Designing a minibinder against a bacterial AMP-binding enzyme C-terminal domain-containing protein

Target sequence: MMKVGGIWCSPFEIEARLVEHPKVLEAAVVGREDDAGLIKPEAHVVLNNSDEEFDSVADELLDHCKSGLAPYKYPRWFHFPEELPKTATGKIQRFKLRSN

Starting binder, 94 residues: GRYYEPDNEGFFSVENYVAYLSIKDNVATVQVYDADEEKVLKTETVTLDPNKDTVVTVTVVYNGKTITATIRVPKNYKDKPVDDFPAELTIEEQ

The predicted pose of the binder on its target:
């Protein structure tokens, strides 16, 4: 039996899902290598309220992603910086978030 | 604060098989993995040509299957998000 096809999932799609959550101001998603060598999504999320318990919010966001994304698309790591790195013109500098 | 840069990476999948594409310094890397078994199956790296579309093909035989990921990286890839790239993932039983 042969299957042909596939669907793209860009970091932008994952970011869009995260931003739909009412606690999220903005998000950036990059690839990160796990302990088994697989590249999986890593989320950097700026929250509307920085007083949140980050571990609890990470669980909420993961559940939010699971309800709207296929399993390979949801982030395996969450970080909650106060801001994302940006150019002088306001573009997010995702390369500064990559551990590579 | 919205995304304004073209994506340099993306995930392309059928079932549990994922082809991860990244582009850095005119080099494309495609990692094919089994997300269920959490196992990297094969990775290919190709230097991109600024004057031509580059086709990256990753083929691996795994658990009685031939898995082929094919991604066309357009010569103007710096101006496009990755999800505009033509791509296909084929899973064929042996």
């Amino acid at each position: 039996m042969m299957k042909v096809g596939g669907i793209w999932c860009s970091p932008f799609e994952i970011e869009a899902r995260l931003v739909e959550h009412p606690k999220v101001l903005e998000a950036a998603v990059v690839g990160r290598e796990d302990d088994a060598g697989l590249i999986k999504p890593e989320a950097h999320v700026v929250l509307n309220n920085s007083d949140e318990e980050f571990d609890s919010v990470a669980d909420e966001l993961l559940d939010h992603c699971k309800s709207g994304l296929a399993p390979y698309k949801y982030p395996r790591w969450f970080h909650f910086p106060e801001e994302l790195p940006k150019t002088a013109t306001g573009k997010i500098q995702r390369f500064k978030l990559r551990s590579n | 604060g919205r995304y304004y840069e073209p994506d340099n990476e993306g995930f392309f999948s059928v079932e549990n098989y994922v082809a991860y594409l990244s582009i850095k310094d005119n080099v494309a890397t495609v990692q094919v993995y089994d997300a269920d078994e959490e196992k990297v199956l094969k990775t290919e790296t190709v230097t991109l040509d600024p004057n031509k579309d580059t086709v990256v093909t990753v083929t691996v035989v795994y658990n009685g299957k031939t898995i082929t990921a094919t991604i066309r990286v357009p010569k103007n890839y710096k101006d496009k998000p990755v999800d505009d790239f033509p791509a296909e993932l084929t899973i064929e039983e042996q």

The target site includes an extended stretch from Met1 to Ser10, a neighbouring surface formed by Pro11, Gly37 to Pro41 and Tyr72, and charged residues such as Lys3, Lys40 and Arg98. The binder's first and seventh strands pair with the extended stretch through backbone hydrogen bonds.

All structures and binding outcomes here are computational estimates, not measurements. Each variant mutates the parent sequence, meaning the best binder so far, and replaces it only by ranking higher.

1. Q: What happens on changing glutamate 15 to glutamine and glutamate 93 to tryptophan? A: Computed binding goes down sharply. In the parent sequence, Glu15 forms a salt bridge with target Lys3, and Glu93 pairs with the backbone of target Met1. Removing the bridge may hurt, but the variant cannot be placed reliably, so its contacts are unknown.

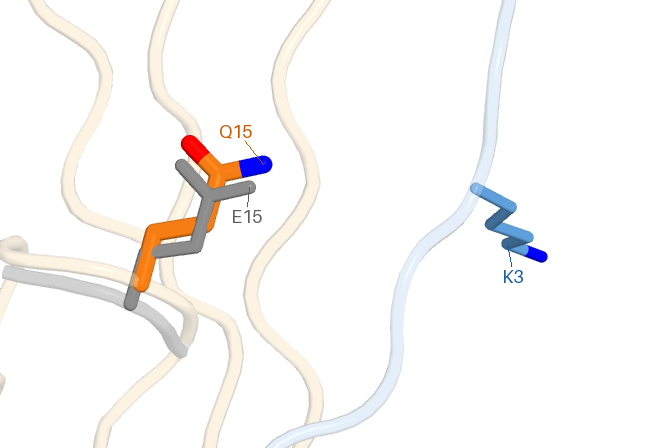
Glutamate 15 to glutamine near target Lys3, with the old side chain gray, the new one orange and the target blue. These views use one predicted model apiece and draw its polar contacts as dashes; only those that persist from model to model count as bonds in the text.

2. Q: What about tyrosine 20 to histidine with glutamate 92 to aspartate? A: The ranking is essentially unchanged, and the parent sequence stays. The smaller side chains still rest against target Ile39 and Met2, respectively. A new salt bridge from binder Asp7 to target Arg98 brings no evident net benefit.

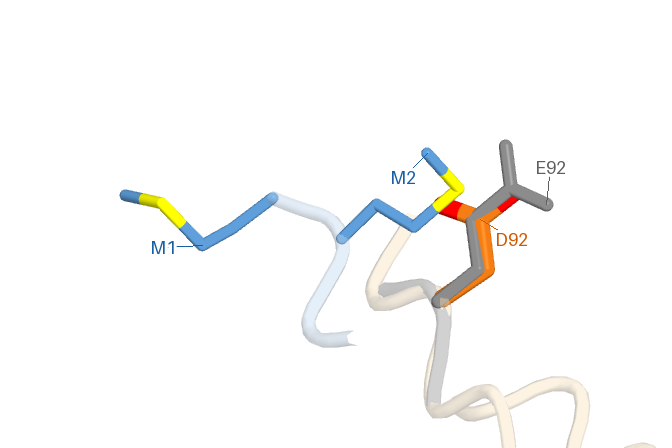
Glutamate 92 to aspartate beside target Met1 and Met2.

3. Q: How do proline 6 to alanine and phenylalanine 11 to tryptophan fare? A: They give a large predicted gain, and both carry forward. On the first strand, Trp11 keeps phenylalanine's contacts with target Ile39, Lys40, Pro41 and Tyr72 and adds packing against Cys9, Pro11 and Gly31. It also hydrogen-bonds to the Ile39 backbone, which phenylalanine's ring cannot do. Binder Ala6 only grazes target Arg94 and Arg98, so tryptophan is the likelier cause, though its effect is not isolated.

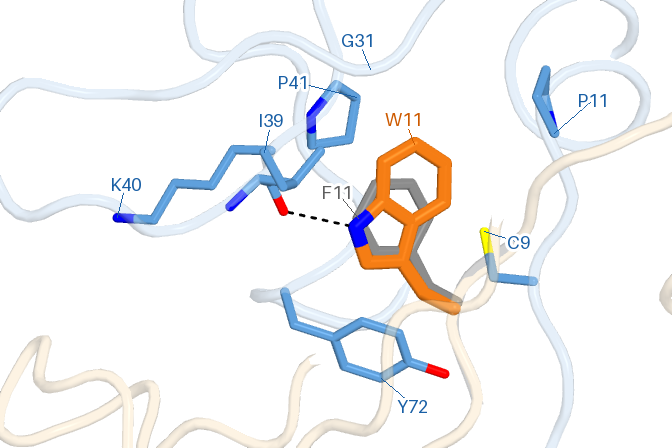
Phenylalanine 11 to tryptophan among target Cys9, Pro11, Gly31, Ile39, Lys40, Pro41 and Tyr72.

4. Q: What follows from leucine 21 to methionine, glutamate 38 to aspartate, lysine 39 to glutamate and aspartate 83 to tyrosine? A: The variant ranks higher and becomes the parent sequence. Binder Asp38 gains a salt bridge to target Lys40, although it remains near the target's negative Asp34. Met21 and Tyr83 maintain packing against target Trp8, with Tyr83 giving up a hydrogen bond to target Ser10. Position 39 still only brushes target Leu38. Better charge pairing or aromatic packing may help, but the credit cannot be divided.

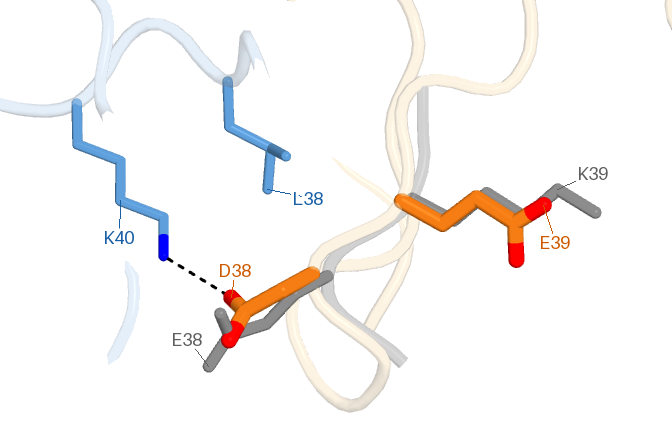
Glutamate 38 to aspartate and lysine 39 to glutamate near target Leu38 and Lys40.

5. Q: Where do serine 13 to aspartate and glutamine 31 to arginine lead? A: To a large predicted loss. Asp13 gains a hydrogen bond to target Tyr72, and Arg31 a salt bridge to target Glu33. However, Gln31's bond to the target Ile39 backbone disappears, as do contacts from binder Tyr4. The added charges may not repay the cost of shedding water.

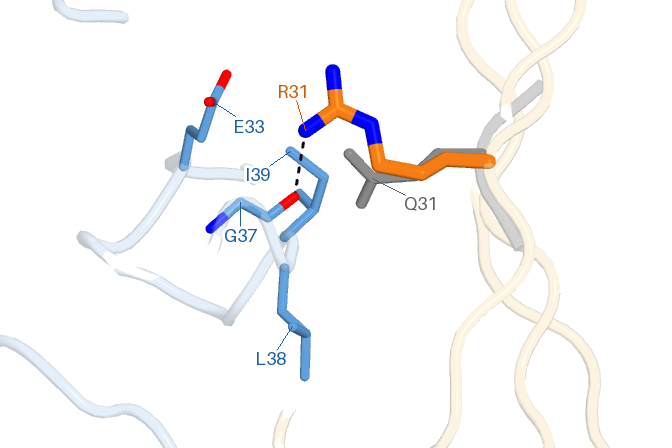
Glutamine 31 to arginine near target Glu33 and Gly37 to Ile39.

6. Q: And glutamate 5 to leucine with methionine 21 to tyrosine? A: This variant is far inferior by the score, with no dependable pose. In the parent sequence, Glu5 pairs with the backbone of target Ile92, and Met21 lies against target Trp8. A rigid ring may fit there less easily than flexible methionine.

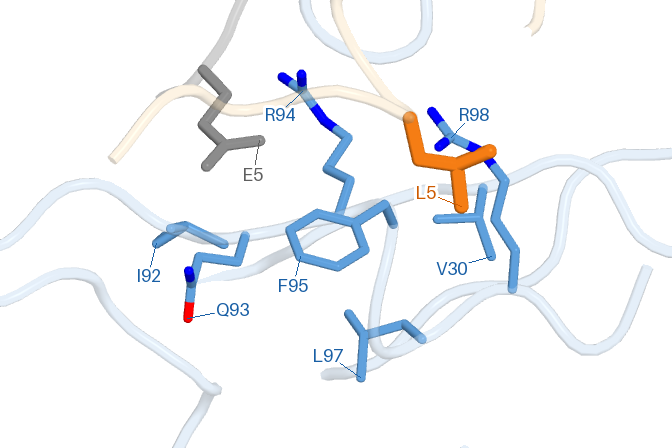
Glutamate 5 to leucine, overlaid on the parent pose, near target Val30, Ile92, Arg94 and Arg98.

7. Q: What comes of tryptophan 11 to phenylalanine and glutamine 31 to glutamate? A: Computed binding goes down steeply, and the pose is uncertain. Binder Trp11 and Gln31 both hydrogen-bond to the target backbone at Ile39. Neither replacement side chain normally donates a hydrogen bond, which plausibly explains the drop.

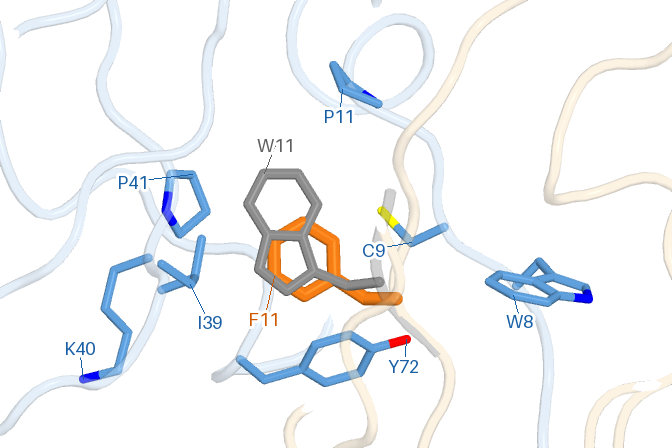
Tryptophan 11 to phenylalanine near target Pro11, Ile39, Pro41 and Tyr72.

8. Q: How does the binder take tyrosine 3 to glutamate, isoleucine 71 to tyrosine, phenylalanine 85 to tyrosine and alanine 87 to tryptophan? A: It ranks lower. Trp87 reaches target Gly6 as well as Trp8, but Tyr71 scarcely meets that tryptophan, and position 85 loses its backbone hydrogen bond to it. Binder position 3 also releases target Lys91 and Ile92. Bigger rings may disturb an already close fit.

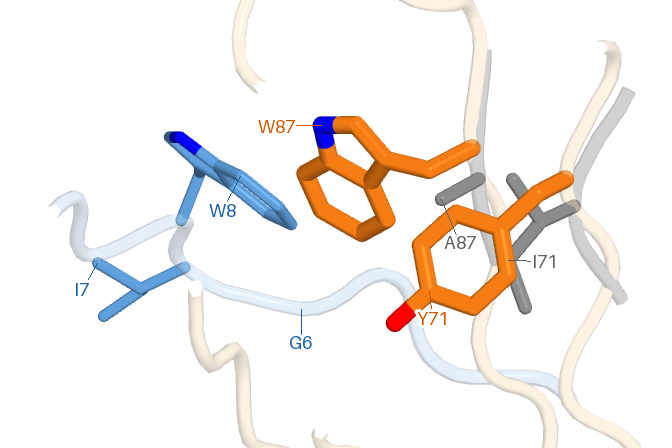
Alanine 87 to tryptophan and isoleucine 71 to tyrosine beside target Gly6, Ile7 and Trp8.

9. Q: What is the effect of glutamate 9 to leucine plus glutamate 15 to glutamine? A: The predicted loss is large. Leu9 touches target Pro11 but forfeits glutamate's salt bridge to target Arg98 and hydrogen bond to the Gly31 backbone. Gln15 loses the bridge to target Lys3. Neutral side chains seem poor partners for these basic residues.

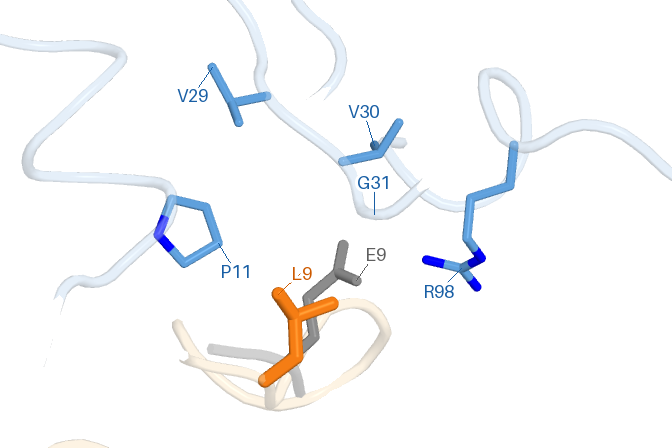
Glutamate 9 to leucine near target Pro11, Val30, Gly31 and Arg98.

10. Q: How about glutamate 15 to isoleucine with tyrosine 20 to phenylalanine? A: The variant ranks far lower and has no trustworthy placement. Isoleucine cannot form Glu15's salt bridge with target Lys3, while phenylalanine removes the hydroxyl from a ring lying against target Ile39. Either could contribute.

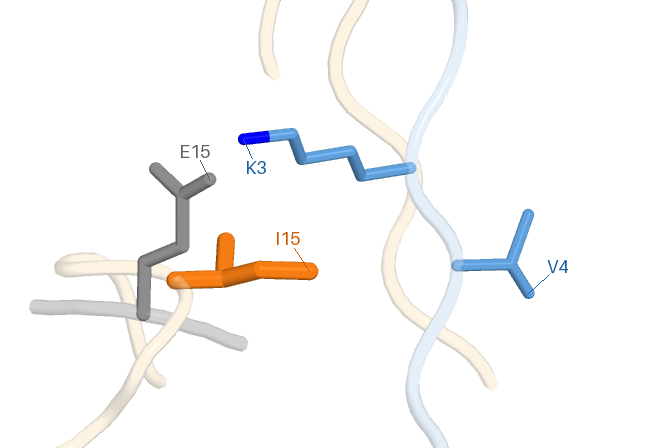
Glutamate 15 to isoleucine, overlaid on the parent pose, beside target Lys3 and Val4.

11. Q: What do tyrosine 33 to leucine and valine 40 to isoleucine do? A: They send computed binding far down, leaving the pose unresolved. Binder Tyr33 and Val40 both contact target Leu38, and Tyr33 hydrogen-bonds to the target Ile39 backbone. Leucine cannot supply that bond, and the larger isoleucine may crowd its neighbours.

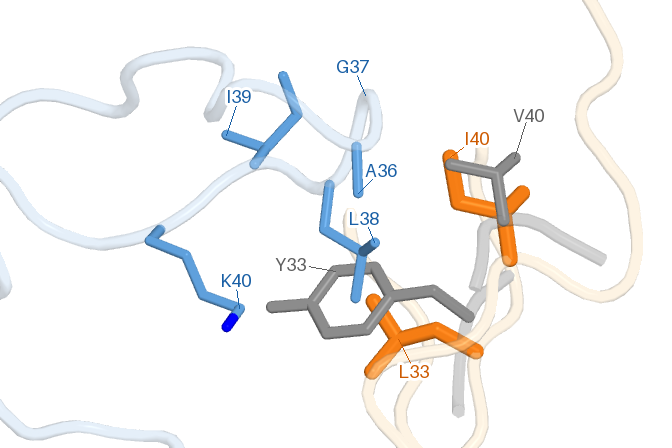
Valine 40 to isoleucine and tyrosine 33 to leucine along target Ala36 to Lys40.

12. Q: What results from tryptophan 11 to tyrosine and tyrosine 20 to asparagine? A: A large predicted loss, in a different pose. Tyr11 retains the hydrogen bond to target Ile39 and contact with Tyr72, but loses the target's Pro11, Gly31, Lys40 and Pro41. Position 20 shifts from target Ile39 to Leu38. The hydrogen bond appears insufficient without the surrounding packing.

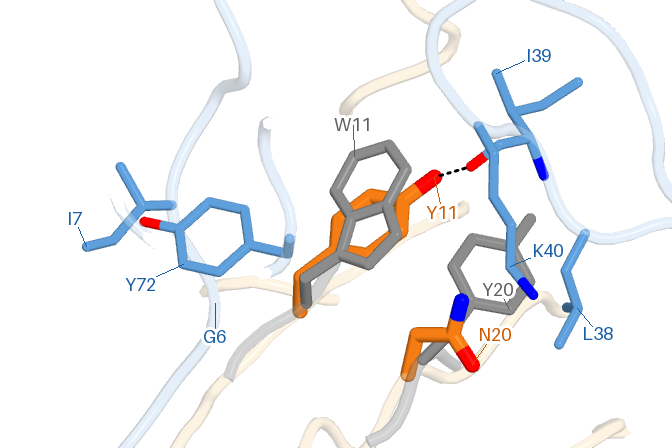
Tryptophan 11 to tyrosine and tyrosine 20 to asparagine near target Leu38, Ile39 and Tyr72, with the parent overlaid on the variant's pose.

13. Q: And glutamate 5 to lysine with glutamate 9 to tyrosine? A: By the score, this is far inferior, and no reliable complex emerges. The parent's Glu5 pairs with target Ile92 through its backbone, and Glu9 bridges to target Arg98. Removing both acids and adding a positive charge probably suits this basic patch poorly.

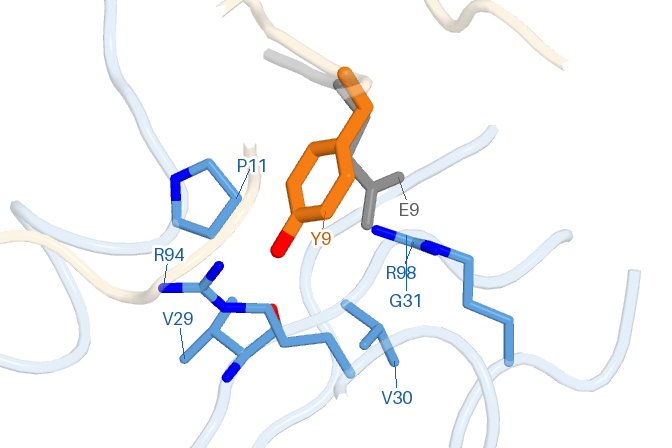
Glutamate 9 to tyrosine, overlaid on the parent pose, near target Pro11, Val30, Gly31 and Arg98.

14. Q: What happens with leucine 41 to valine and valine 61 to glutamate? A: Computed binding goes up, and both mutations enter the parent sequence. These positions, on the fourth and fifth strands, make no persistent target contact before or after. Binder Tyr4 even loses its contacts with target Glu15, Ala27 and Ile92. The contacts do not explain this gain.

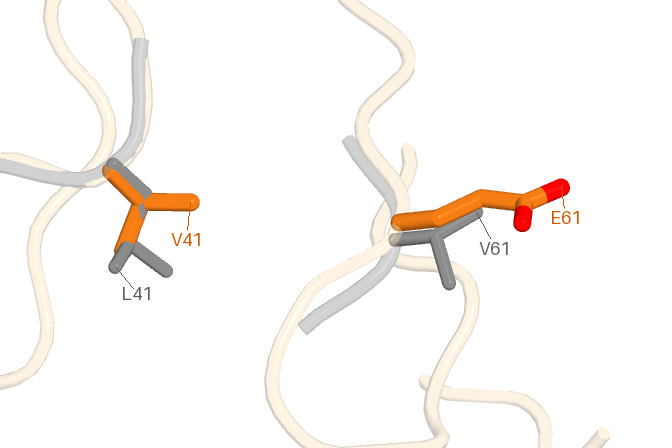
Leucine 41 to valine and valine 61 to glutamate, with no target residue close enough to draw.

15. Q: How do aspartate 38 to glutamate and valine 82 to serine compare? A: They rank far lower. The longer Glu38 loses the salt bridge to target Lys40. Ser82 contacts target Phe12 instead of Trp8, and binder Tyr83 and Phe85 also let go of that tryptophan. Both the acid's reach and the loop's nonpolar packing may matter.

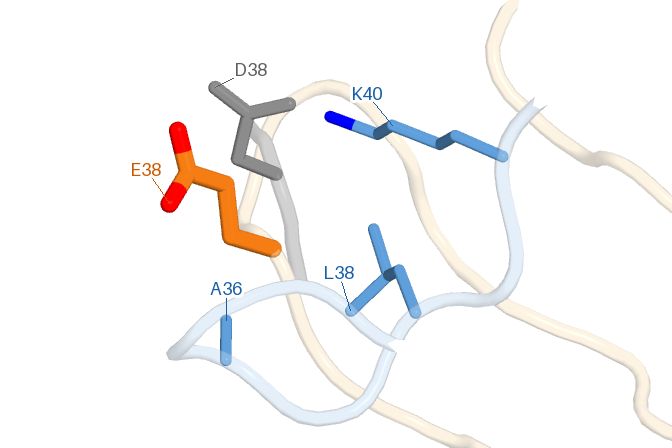
Aspartate 38 to glutamate near target Ala36, Leu38 and Lys40.

16. Q: What about phenylalanine 12 to tyrosine with valine 82 to leucine? A: Computed binding goes down heavily. Tyr12 adds hydrogen bonds to the target backbone at Gly5 and Gly6, whereas Leu82 keeps little of valine's contact with target Trp8. Shape may count alongside hydrophobicity at position 82, though burying the new hydroxyl could also be costly.

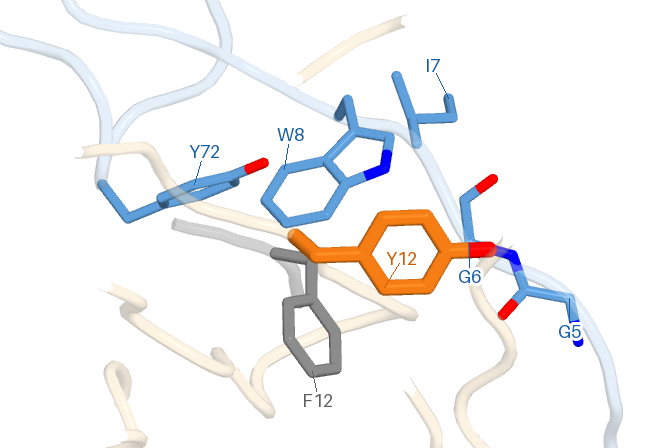
Phenylalanine 12 to tyrosine beside target Gly5 to Trp8 and Tyr72.

17. Q: What follows from tyrosine 33 to phenylalanine and glutamate 39 to glutamine? A: A large predicted loss. Phe33 still lies against target Leu38 but lacks the hydroxyl that bonds to the target Ile39 backbone, and binder Gln31 loses its packing there. Binder position 39 only skims the target either way, making the missing hydroxyl the likelier cause.

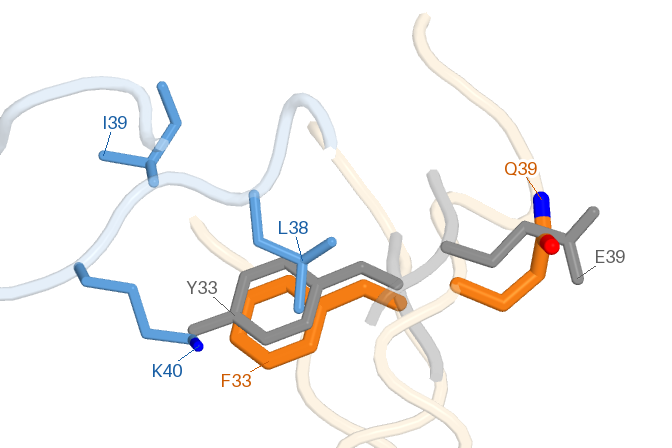
Tyrosine 33 to phenylalanine and glutamate 39 to glutamine near target Leu38, Ile39 and Lys40.

The best design is variant 14, which also carries the mutations of variants 3 and 4. It is far superior to the start by the score, and its interface is confidently predicted.

Final sequence: GRYYEADNEGWFSVENYVAYMSIKDNVATVQVYDADEDEVVKTETVTLDPNKDTVVTVTVEYNGKTITATIRVPKNYKDKPVYDFPAELTIEEQ

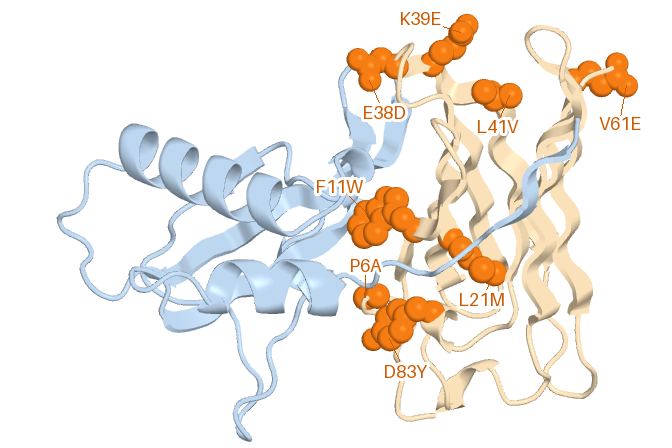
The final complex, with the target pale blue, the binder pale orange and side chains that differ from the start as orange spheres.

What does this target want? Because the mutations come in groups, preferences at single positions are inferences. The predictions favor tryptophan at binder position 11, combining broad packing with a hydrogen bond to the target Ile39 backbone, supported by the donors Gln31 and Tyr33. They favor glutamate at position 9 facing target Arg98, and the shorter aspartate at 38 facing target Lys40. Every variant replacing binder Glu15 ranks far lower, although its salt bridge is not among the final contacts.

Around target Trp8, the predictions favor a fitted, largely nonpolar lining of binder Phe12, Met21, Ile71, Val82, Tyr83 and Ala87, with a backbone bond from Phe85 and the seventh strand paired alongside. They disfavor crowding that lining, replacing Val82 with serine or leucine, neutralizing the paired acids, or removing donors to the target backbone, even when new contacts appear in exchange.